# Fitting an antibody to a nitrate/nitrite response regulator

How does an antibody grip a surface where acidic side chains lie beside lysines and a stretch of small polar and aliphatic residues? That is the problem at this site on a nitrate/nitrite response regulator protein from Gammaproteobacteria. All structures and binding effects described here are calculated, not measured.

Target, possibly a single domain: MQEKLKVLLIDDHPLMRRGIKQLIELEENFEVIADVGSGAEGISVALQTSPDLIILDLNMKGLSGLDTLRGLRAEEVDARIAILTVSDAKNDILL

Starting antibody Fv: VH: QVQLLQSGAELVRPGSSVKISCKASGYSFTSSFMHWVKQRPGQGLEWIGQIDPKRGRTHYNGNFRDKATLTADKSSSTAYMHLSSLTSEDSAVYFCARFNSPRLAFDYWGQGTLVTVSA VL: DIQMTQSPASLSVSVGETVTITCRASENIGIYLIWYQQKQGKSPQLLVYAADNLADGVPSRFSGSGSGTQYSLKINSLQSEDFGSYYCQHGKTVSSTFGAGTKLEIK

The two are predicted to dock like this:
């Protein structure tokens, strides 16, 4: 039985979020277990599901992305966190 | 087929302890969090806590932090809840429930374990 | 924390009637509202998740609605197998709470 890597996607742009989810799910080794539109939702889901990888958009409503990263660190979430930027979204996903 | 099979009913005295088991089958035990819920007779549902069976990390309802201890055994695909210092207030049916990540809800429940605390 | 106020506490109805059960949250919980059905002597079963999505196998006579702090579960054309207890739950935070429940009885 091969377990897929669990991905949590945190991005307040619905179309971007949908597109990123489709790209990730082209890989049979990954499963997007949740995609959420806010940092608060993201922290809560991370604590309930323990994802292997979190893809986080820092450009959520200004500072909300950085606050989300700080919250994930404060809760000691044991996931790799890939940061989504305007100029390098593909490279950030592959982290 | 996902199944959560709990240990049988317990009749115990005040001040004692009890350990309830919840054996999972039909899915990868470490892929989903296990939750525990209390239901007193004629009353509603009360969330006790959760355990990540892969890492052993727990989170508790504050009302149960000194009452319940959650553990998991990966080799037997079994979650456990230990209840200590039992009183009549602990007489209830206790359920385990699997957390469904995409739905953010409990999609499968154990059959329940009745605990009766009687002098 | 977040309190869930569920009404009515009990309801006596006949087969074929339409029933609405409500749940109010003490703060905005968005779409993170869940409904469970519990038949007498059985475990709860997932009925609705994310406020308005039916779980697999749930008949279309059930529907969930609401947002913010106010949510409803509606059962159209009630069937004999629908009697039992119904509970709402918020899923907004890890420390989750349930409503007190609604007992649905045959008139």
């Amino acid at each position: 039985m091969q377990e897929k890597l669990k991905v949590l996607l945190i991005d307040d742009h619905p179309l971007m979020r949908r597109g990123i989810k489709q790209l990730i799910e082209l890989e049979e080794n990954f499963e997007v277990i949740a995609d959420v539109g806010s940092g608060a939702e993201g922290i809560s889901v991370a604590l309930q599901t323990s994802p292997d990888l979190i893809i986080l958009d820092l450009n959520m409503k200004g500072l909300s992305g950085l606050d989300t990263l700080r919250g994930l660190r404060a809760e000691e979430v044991d996931a790799r966190i890939a940061i989504l930027t305007v100029s390098d979204a593909k490279n950030d996903i592959l982290l | 087929q996902v199944q959560l099979l709990q240990s049988g009913a317990e009749l115990v005295r005040p001040g004692s302890s009890v350990k309830i088991s919840c054996k999972a089958s039909g899915y990868s035990f470490t892929s989903s969090f296990m939750h525990w819920v209390k239901q007193r007779p004629g009353q509603g549902l009360e969330w006790i806590g959760q355990i990540d069976p892969k890492r052993g990390r727990t989170h508790y309802n504050g009302n149960f932090r000194d009452k319940a201890t959650l553990t998991a055994d990966k080799s037997s695909s079994t979650a456990y809840m230990h209840l200590s210092s039992l009183t009549s207030e602990d007489s209830a049916v206790y359920f385990c429930a699997r957390f469904n990540s995409p739905r953010l809800a409990f999609d499968y429940w154990g059959q329940g374990t009745l605990v009766t605390v009687s002098a | 924390d977040i309190q869930m106020t569920q009404s009515p506490a009990s309801l006596s109805v006949s087969v074929g009637e339409t029933v609405t059960i409500t749940c109010r949250a003490s703060e905005n919980i968005g779409i993170y509202l869940i409904w469970y059905q519990q038949k007498q002597g059985k475990s709860p079963q997932l009925l609705v998740y994310a406020a308005d999505n039916l779980a697999d196998g749930v008949p279309s006579r059930f529907s969930g609605s609401g947002s913010g702090t106010q949510y409803s579960l509606k059962i159209n054309s009630l069937q004999s197998e629908d009697f039992g207890s119904y509970y709402c739950q918020h899923g907004k935070t890890v420390s989750s709470t349930f409503g007190a429940g609604t007992k649905l009885e045959i008139k």

H: and L: mark the antibody's heavy and light chains, each numbered sequentially, and unprefixed residues belong to the target. Every trial edits the baseline, the best design so far.

## Trial 1

H:Ser31 in CDR-H1 only grazes Lys6. What does H:S31R do?

Prediction: Computed binding goes up sharply, and the edit enters the baseline. Arginine forms salt bridges with Glu3 and Glu31, hydrogen-bonds to the Lys4 backbone and packs against Glu3 and Lys6. Its long, positive side chain probably reaches acids that serine cannot.

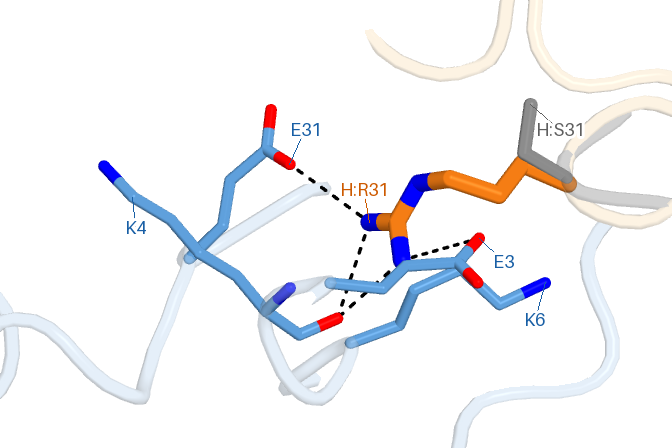
H:S31R beside Glu3, Lys4, Lys6 and Glu31, with the old side chain gray, the new one orange and target residues blue. Only one of the repeated predictions is pictured each time, with dashes for its possible hydrogen bonds; the text follows the consensus of the predictions, so the two can differ.

## Trial 2

In CDR-H1, H:Thr30 brushes Glu3, while H:Arg31 pairs with Glu3 and Glu31. How does H:T30H/R31F fare?

Prediction: The pair scores below the baseline. Histidine hydrogen-bonds to Glu3, but H:Ser28 stops doing so, and phenylalanine merely rests against Lys6. Losing arginine's salt bridges is a likely cost, though neither edit is tested alone.

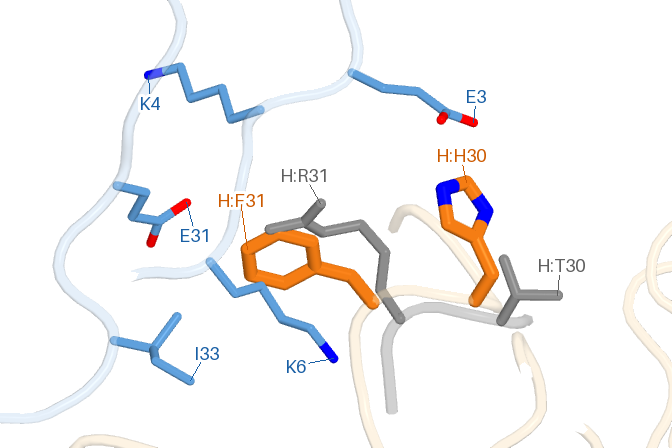
H:T30H/R31F with Glu3, Lys4, Lys6, Glu31 and Ile33.

## Trial 3

H:Phe33 in CDR-H1 lies against Gln48, Thr49 and Ser50. What follows from H:F33L?

Prediction: Computed binding holds steady, and the baseline stays. Leucine only skims this stretch, while H:Arg55 and H:Arg57 gain packing on Asp78 and Glu76. The aromatic ring appears dispensable.

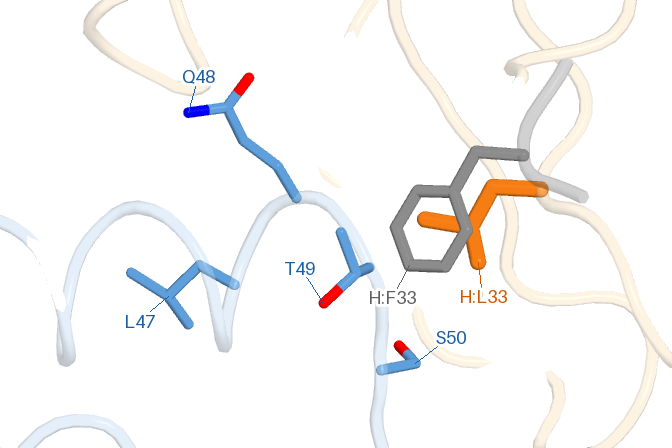
H:F33L with Leu47, Gln48, Thr49 and Ser50.

## Trial 4

L:Lys92 in CDR-L3 hydrogen-bonds to Ser44 through its own backbone. Does L:K92Y make a difference?

Prediction: The design scores level with the baseline and is set aside. Tyrosine keeps the bond, as expected of a contact that does not use the side chain.

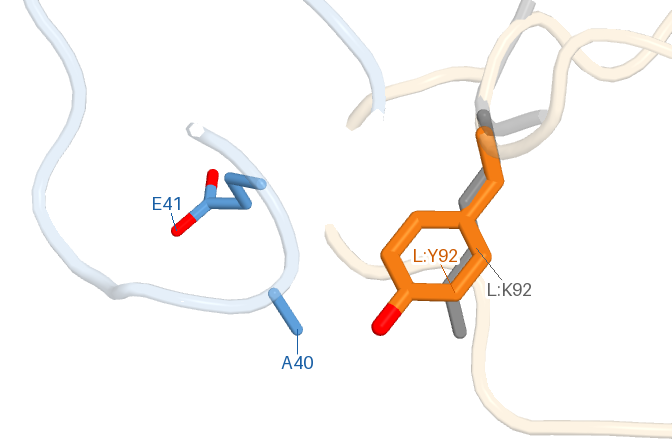
L:K92Y near Ala40 and Glu41.

## Trial 5

H:F33Y adds a hydroxyl to the ring covering Gln48, Thr49 and Ser50. With what effect?

Prediction: The modelled interface deteriorates badly. Tyrosine packs only against Ser50, and H:Arg57 loses its bond to the Glu75 backbone. There may be too little room for a side chain longer than phenylalanine.

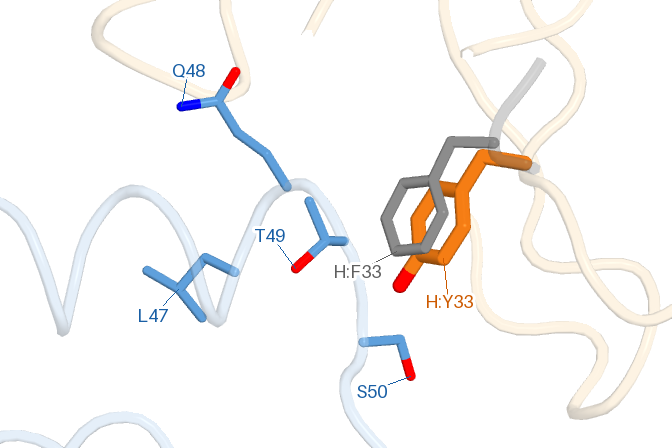
H:F33Y with Leu47, Gln48, Thr49 and Ser50.

## Trial 6

H:Ser101 in CDR-H3 rests on Ile33 and Thr49. What happens with H:S101A?

Prediction: Computed binding scarcely moves, so serine stays. Alanine packs against the same residues, suggesting that the hydroxyl contributes little.

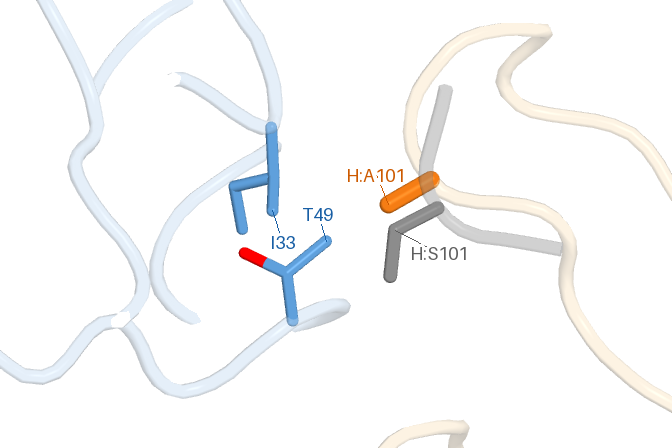
H:S101A with Ile33 and Thr49.

## Trial 7

H:Arg57 in CDR-H2 hydrogen-bonds to the Glu75 backbone, and H:Ser101 sits on Ile33 and Thr49. How does H:R57K/S101D compare?

Prediction: The antibody is more likely to bind, by the model, and both edits join the baseline. Lysine only brushes Glu76, while aspartate retains the packing and adds a salt bridge to Lys6. That charge pairing is a plausible explanation, but the edits' shares cannot be separated.

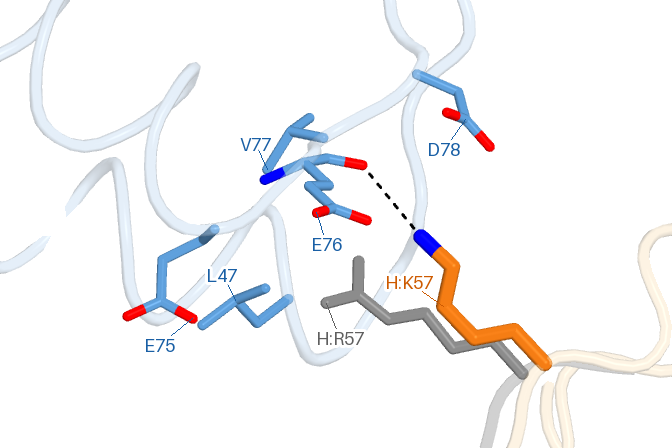
H:R57K with Leu47, Glu75, Glu76, Val77 and Asp78.

## Trial 8

L:Tyr32 in CDR-L1 both packs against Glu41 and hydrogen-bonds to it. What comes of L:Y32S?

Prediction: The design scores about even with the baseline, which is retained. Serine makes no lasting contact with the target, so the tyrosine's hold on Glu41 seems to matter little.

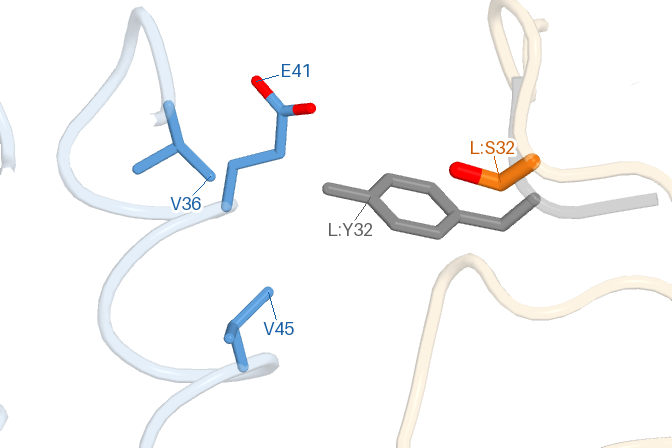
L:Y32S with Val36, Glu41 and Val45.

## Trial 9

H:Asp101 pairs with Lys6 and packs on Ile33 and Thr49. What does the longer acid of H:D101E do?

Prediction: Computed binding goes down. Glutamate keeps these contacts and also packs against Lys6, but the L:Gly91 backbone loses its hydrogen bond to Gln48. The extra methylene may nudge the neighboring loop out of position.

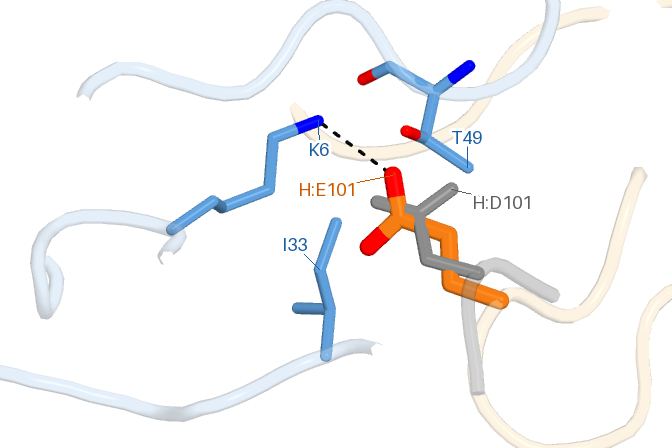
H:D101E with Lys6, Ile33 and Thr49.

## Trial 10

H:Phe33 covers Gln48, Thr49 and Ser50, while L:Thr93 in CDR-L3 grazes Ser44 and Gln48. What about H:F33Y/L:T93H?

Prediction: The pair is predicted to weaken binding greatly. Tyrosine keeps the ring's packing this time, and histidine stays as marginal as threonine, so the contacts do not explain the drop. Trial 5 makes tyrosine the main suspect.

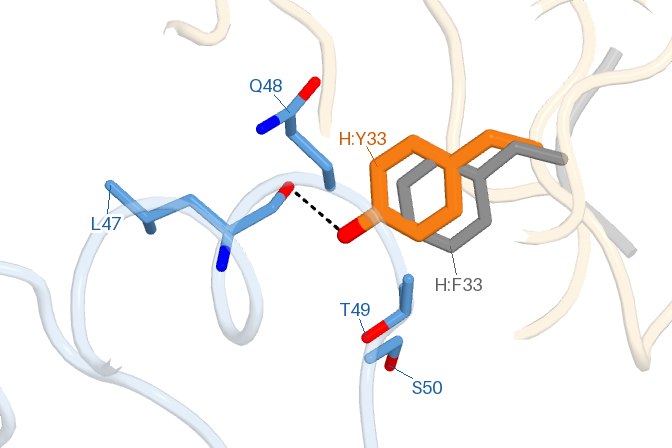
H:F33Y with Leu47, Gln48, Thr49 and Ser50.

## Trial 11

H:Ser28 in CDR-H1 hydrogen-bonds to Glu3, and H:Phe99 in CDR-H3 lies on Gln48 and Thr49. Where does H:S28D/F99Y lead?

Prediction: It scores far below the baseline. Tyrosine adds a hydrogen bond to Gln48, but aspartate hardly reaches Glu3 and the antibody shifts. H:Arg31 trades Lys4, Lys6 and Glu31 for salt bridges with Glu3 and Asp52. Either acid–acid repulsion at Glu3 or crowding by the new hydroxyl could be responsible.

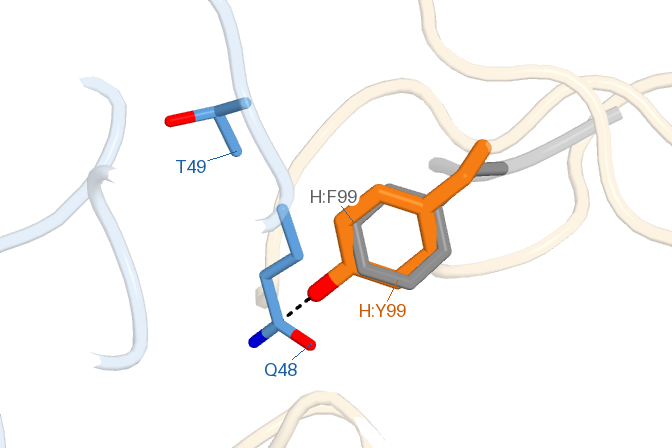
H:F99Y with Gln48 and Thr49.

## Trial 12

H:Ser28 bonds to Glu3, and H:Arg31 engages Lys4, Lys6 and Glu31. What do the conservative swaps H:S28T/R31K bring?

Prediction: The antibody is much less likely to bind, by the model. Threonine keeps the Glu3 bond. Lysine preserves the hydrogen bonds to Lys4 and Lys6 but pairs with Asp52 instead of Glu31, and H:Arg55 loses its own bridge to Asp52. Arginine's broad guanidinium group may matter beyond its charge, although threonine could share the blame.

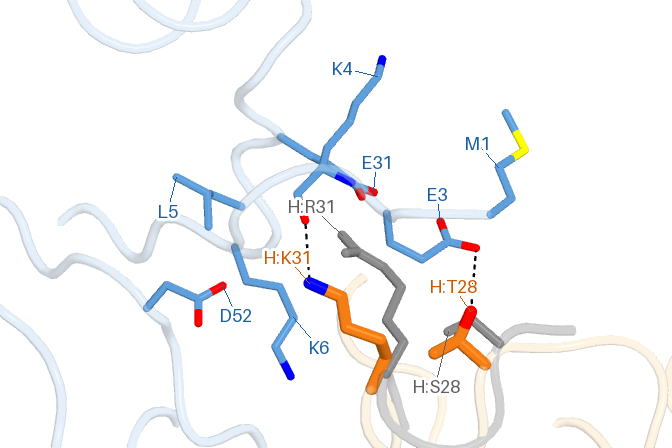
H:S28T/R31K with Met1, Glu3, Lys4, Leu5, Lys6, Glu31 and Asp52.

## Trial 13

H:Lys54 in CDR-H2 forms a salt bridge with Asp52, and H:Leu104 in CDR-H3 packs against Val45. What results from H:K54L/L104V?

Prediction: Computed binding goes down steeply. Neither new residue holds a contact, and H:Asp101 loses Lys6 and Ile33. Removing a charge and shortening a hydrophobic side chain could each loosen the fit.

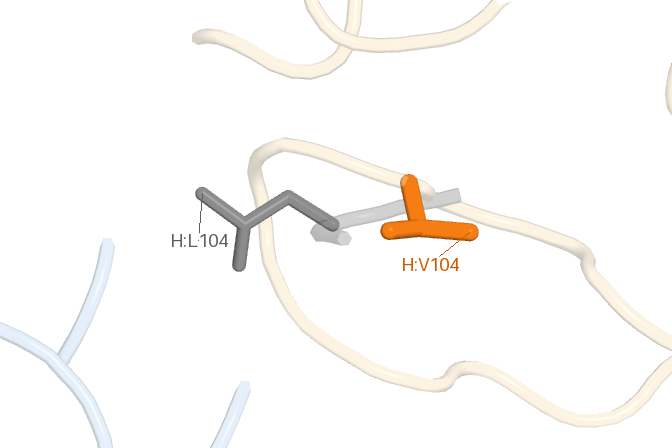
H:L104V, with the old binder laid onto the new pose and no target residue near enough to draw.

## Trial 14

L:Lys92 meets Ser44 through its backbone. How does L:K92F compare?

Prediction: The modelled interface is essentially as good as before, and lysine stays. The backbone bond survives, as it does with tyrosine, so this position seems tolerant of quite different side chains.

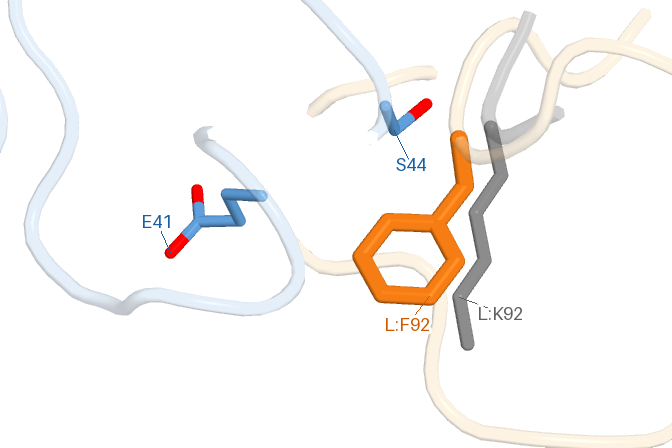
L:K92F with Glu41 and Ser44.

## Trial 15

H:F33N puts a small amide in place of the ring lying on Gln48, Thr49 and Ser50. How does it fare?

Prediction: The modelled interface improves, and the edit passes into the baseline. Asparagine hydrogen-bonds to Ser50 and the Gln48 backbone. H:Asp52 and H:Arg55 give up their earlier bonds to Ser50, and H:Arg55 exchanges its Asp78 salt bridge for bonds to the Ser50 and Pro51 backbone. A compact polar group probably suits this polar stretch, offering bonds that leucine cannot without tyrosine's bulk.

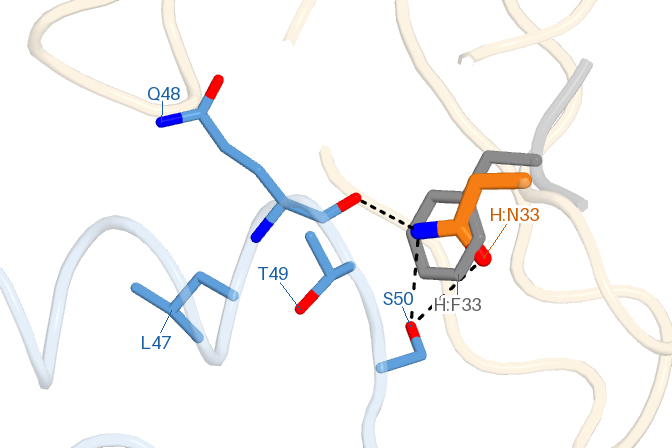
H:F33N with Leu47, Gln48, Thr49 and Ser50.

## Trial 16

H:Ser28 hydrogen-bonds to Glu3. What changes with H:S28N?

Prediction: Computed binding is about the same, and serine is kept. Asparagine makes the same bond, so either neutral donor seems adequate.

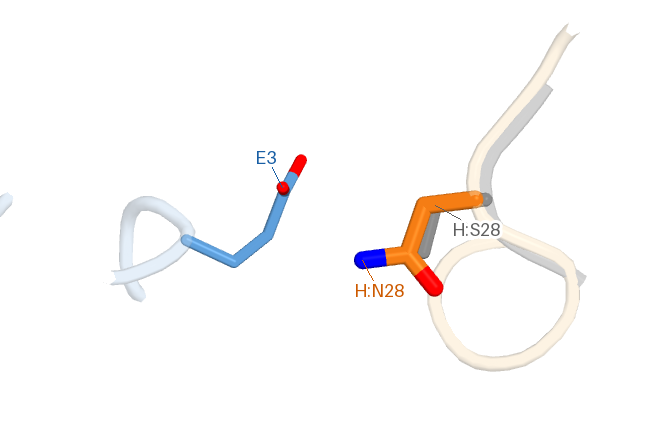
H:S28N with Glu3.

## Trial 17

H:Asp52 in CDR-H2 packs against Ser50. What is the effect of H:D52Y?

Prediction: The edit is predicted to weaken binding severely. Tyrosine still touches Ser50, but H:Leu104 leaves Val45, even as other contacts form. The bulky ring may tilt the antibody, though the contacts leave the cause uncertain.

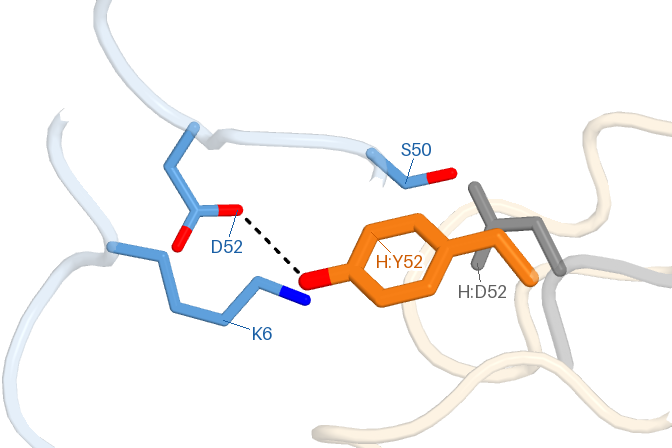
H:D52Y with the target's Lys6, Ser50 and Asp52.

## What does this target want from a binder?

The best design carries H:S31R/F33N/R57K/S101D. It scores far above the start, and its interface is predicted with confidence.

Final antibody: VH: QVQLLQSGAELVRPGSSVKISCKASGYSFTRSNMHWVKQRPGQGLEWIGQIDPKRGKTHYNGNFRDKATLTADKSSSTAYMHLSSLTSEDSAVYFCARFNDPRLAFDYWGQGTLVTVSA VL: DIQMTQSPASLSVSVGETVTITCRASENIGIYLIWYQQKQGKSPQLLVYAADNLADGVPSRFSGSGSGTQYSLKINSLQSEDFGSYYCQHGKTVSSTFGAGTKLEIK

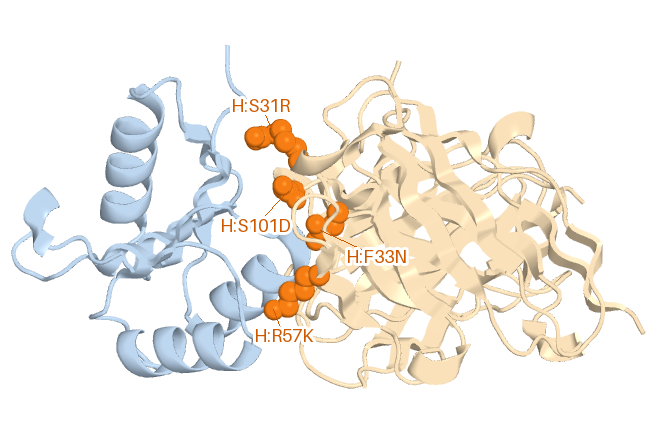
The final complex, with the target pale blue, the binder pale orange and side chains that differ from the start as orange spheres.

The predictions favor matching each patch's charge. The clearest gain comes from arginine at H:31, reaching Glu31 and the Lys4 backbone. Aspartate at H:101 answers Lys6 and does better than glutamate, although its gain comes jointly with H:Lys57. Around Gln48 and Ser50, small polar residues are preferred: asparagine at H:33 and aspartate at H:52.

The models also support keeping a neutral donor at H:28, H:Lys54 opposite Asp52, H:Phe99 on Gln48 and H:Leu104 on Val45, though the evidence comes mostly from paired edits. L:32 and L:92 tolerate the changes tried, without gain. The predictions advise against tyrosine at H:33 or H:52, and against assuming that a similar side chain with the same charge will serve equally well.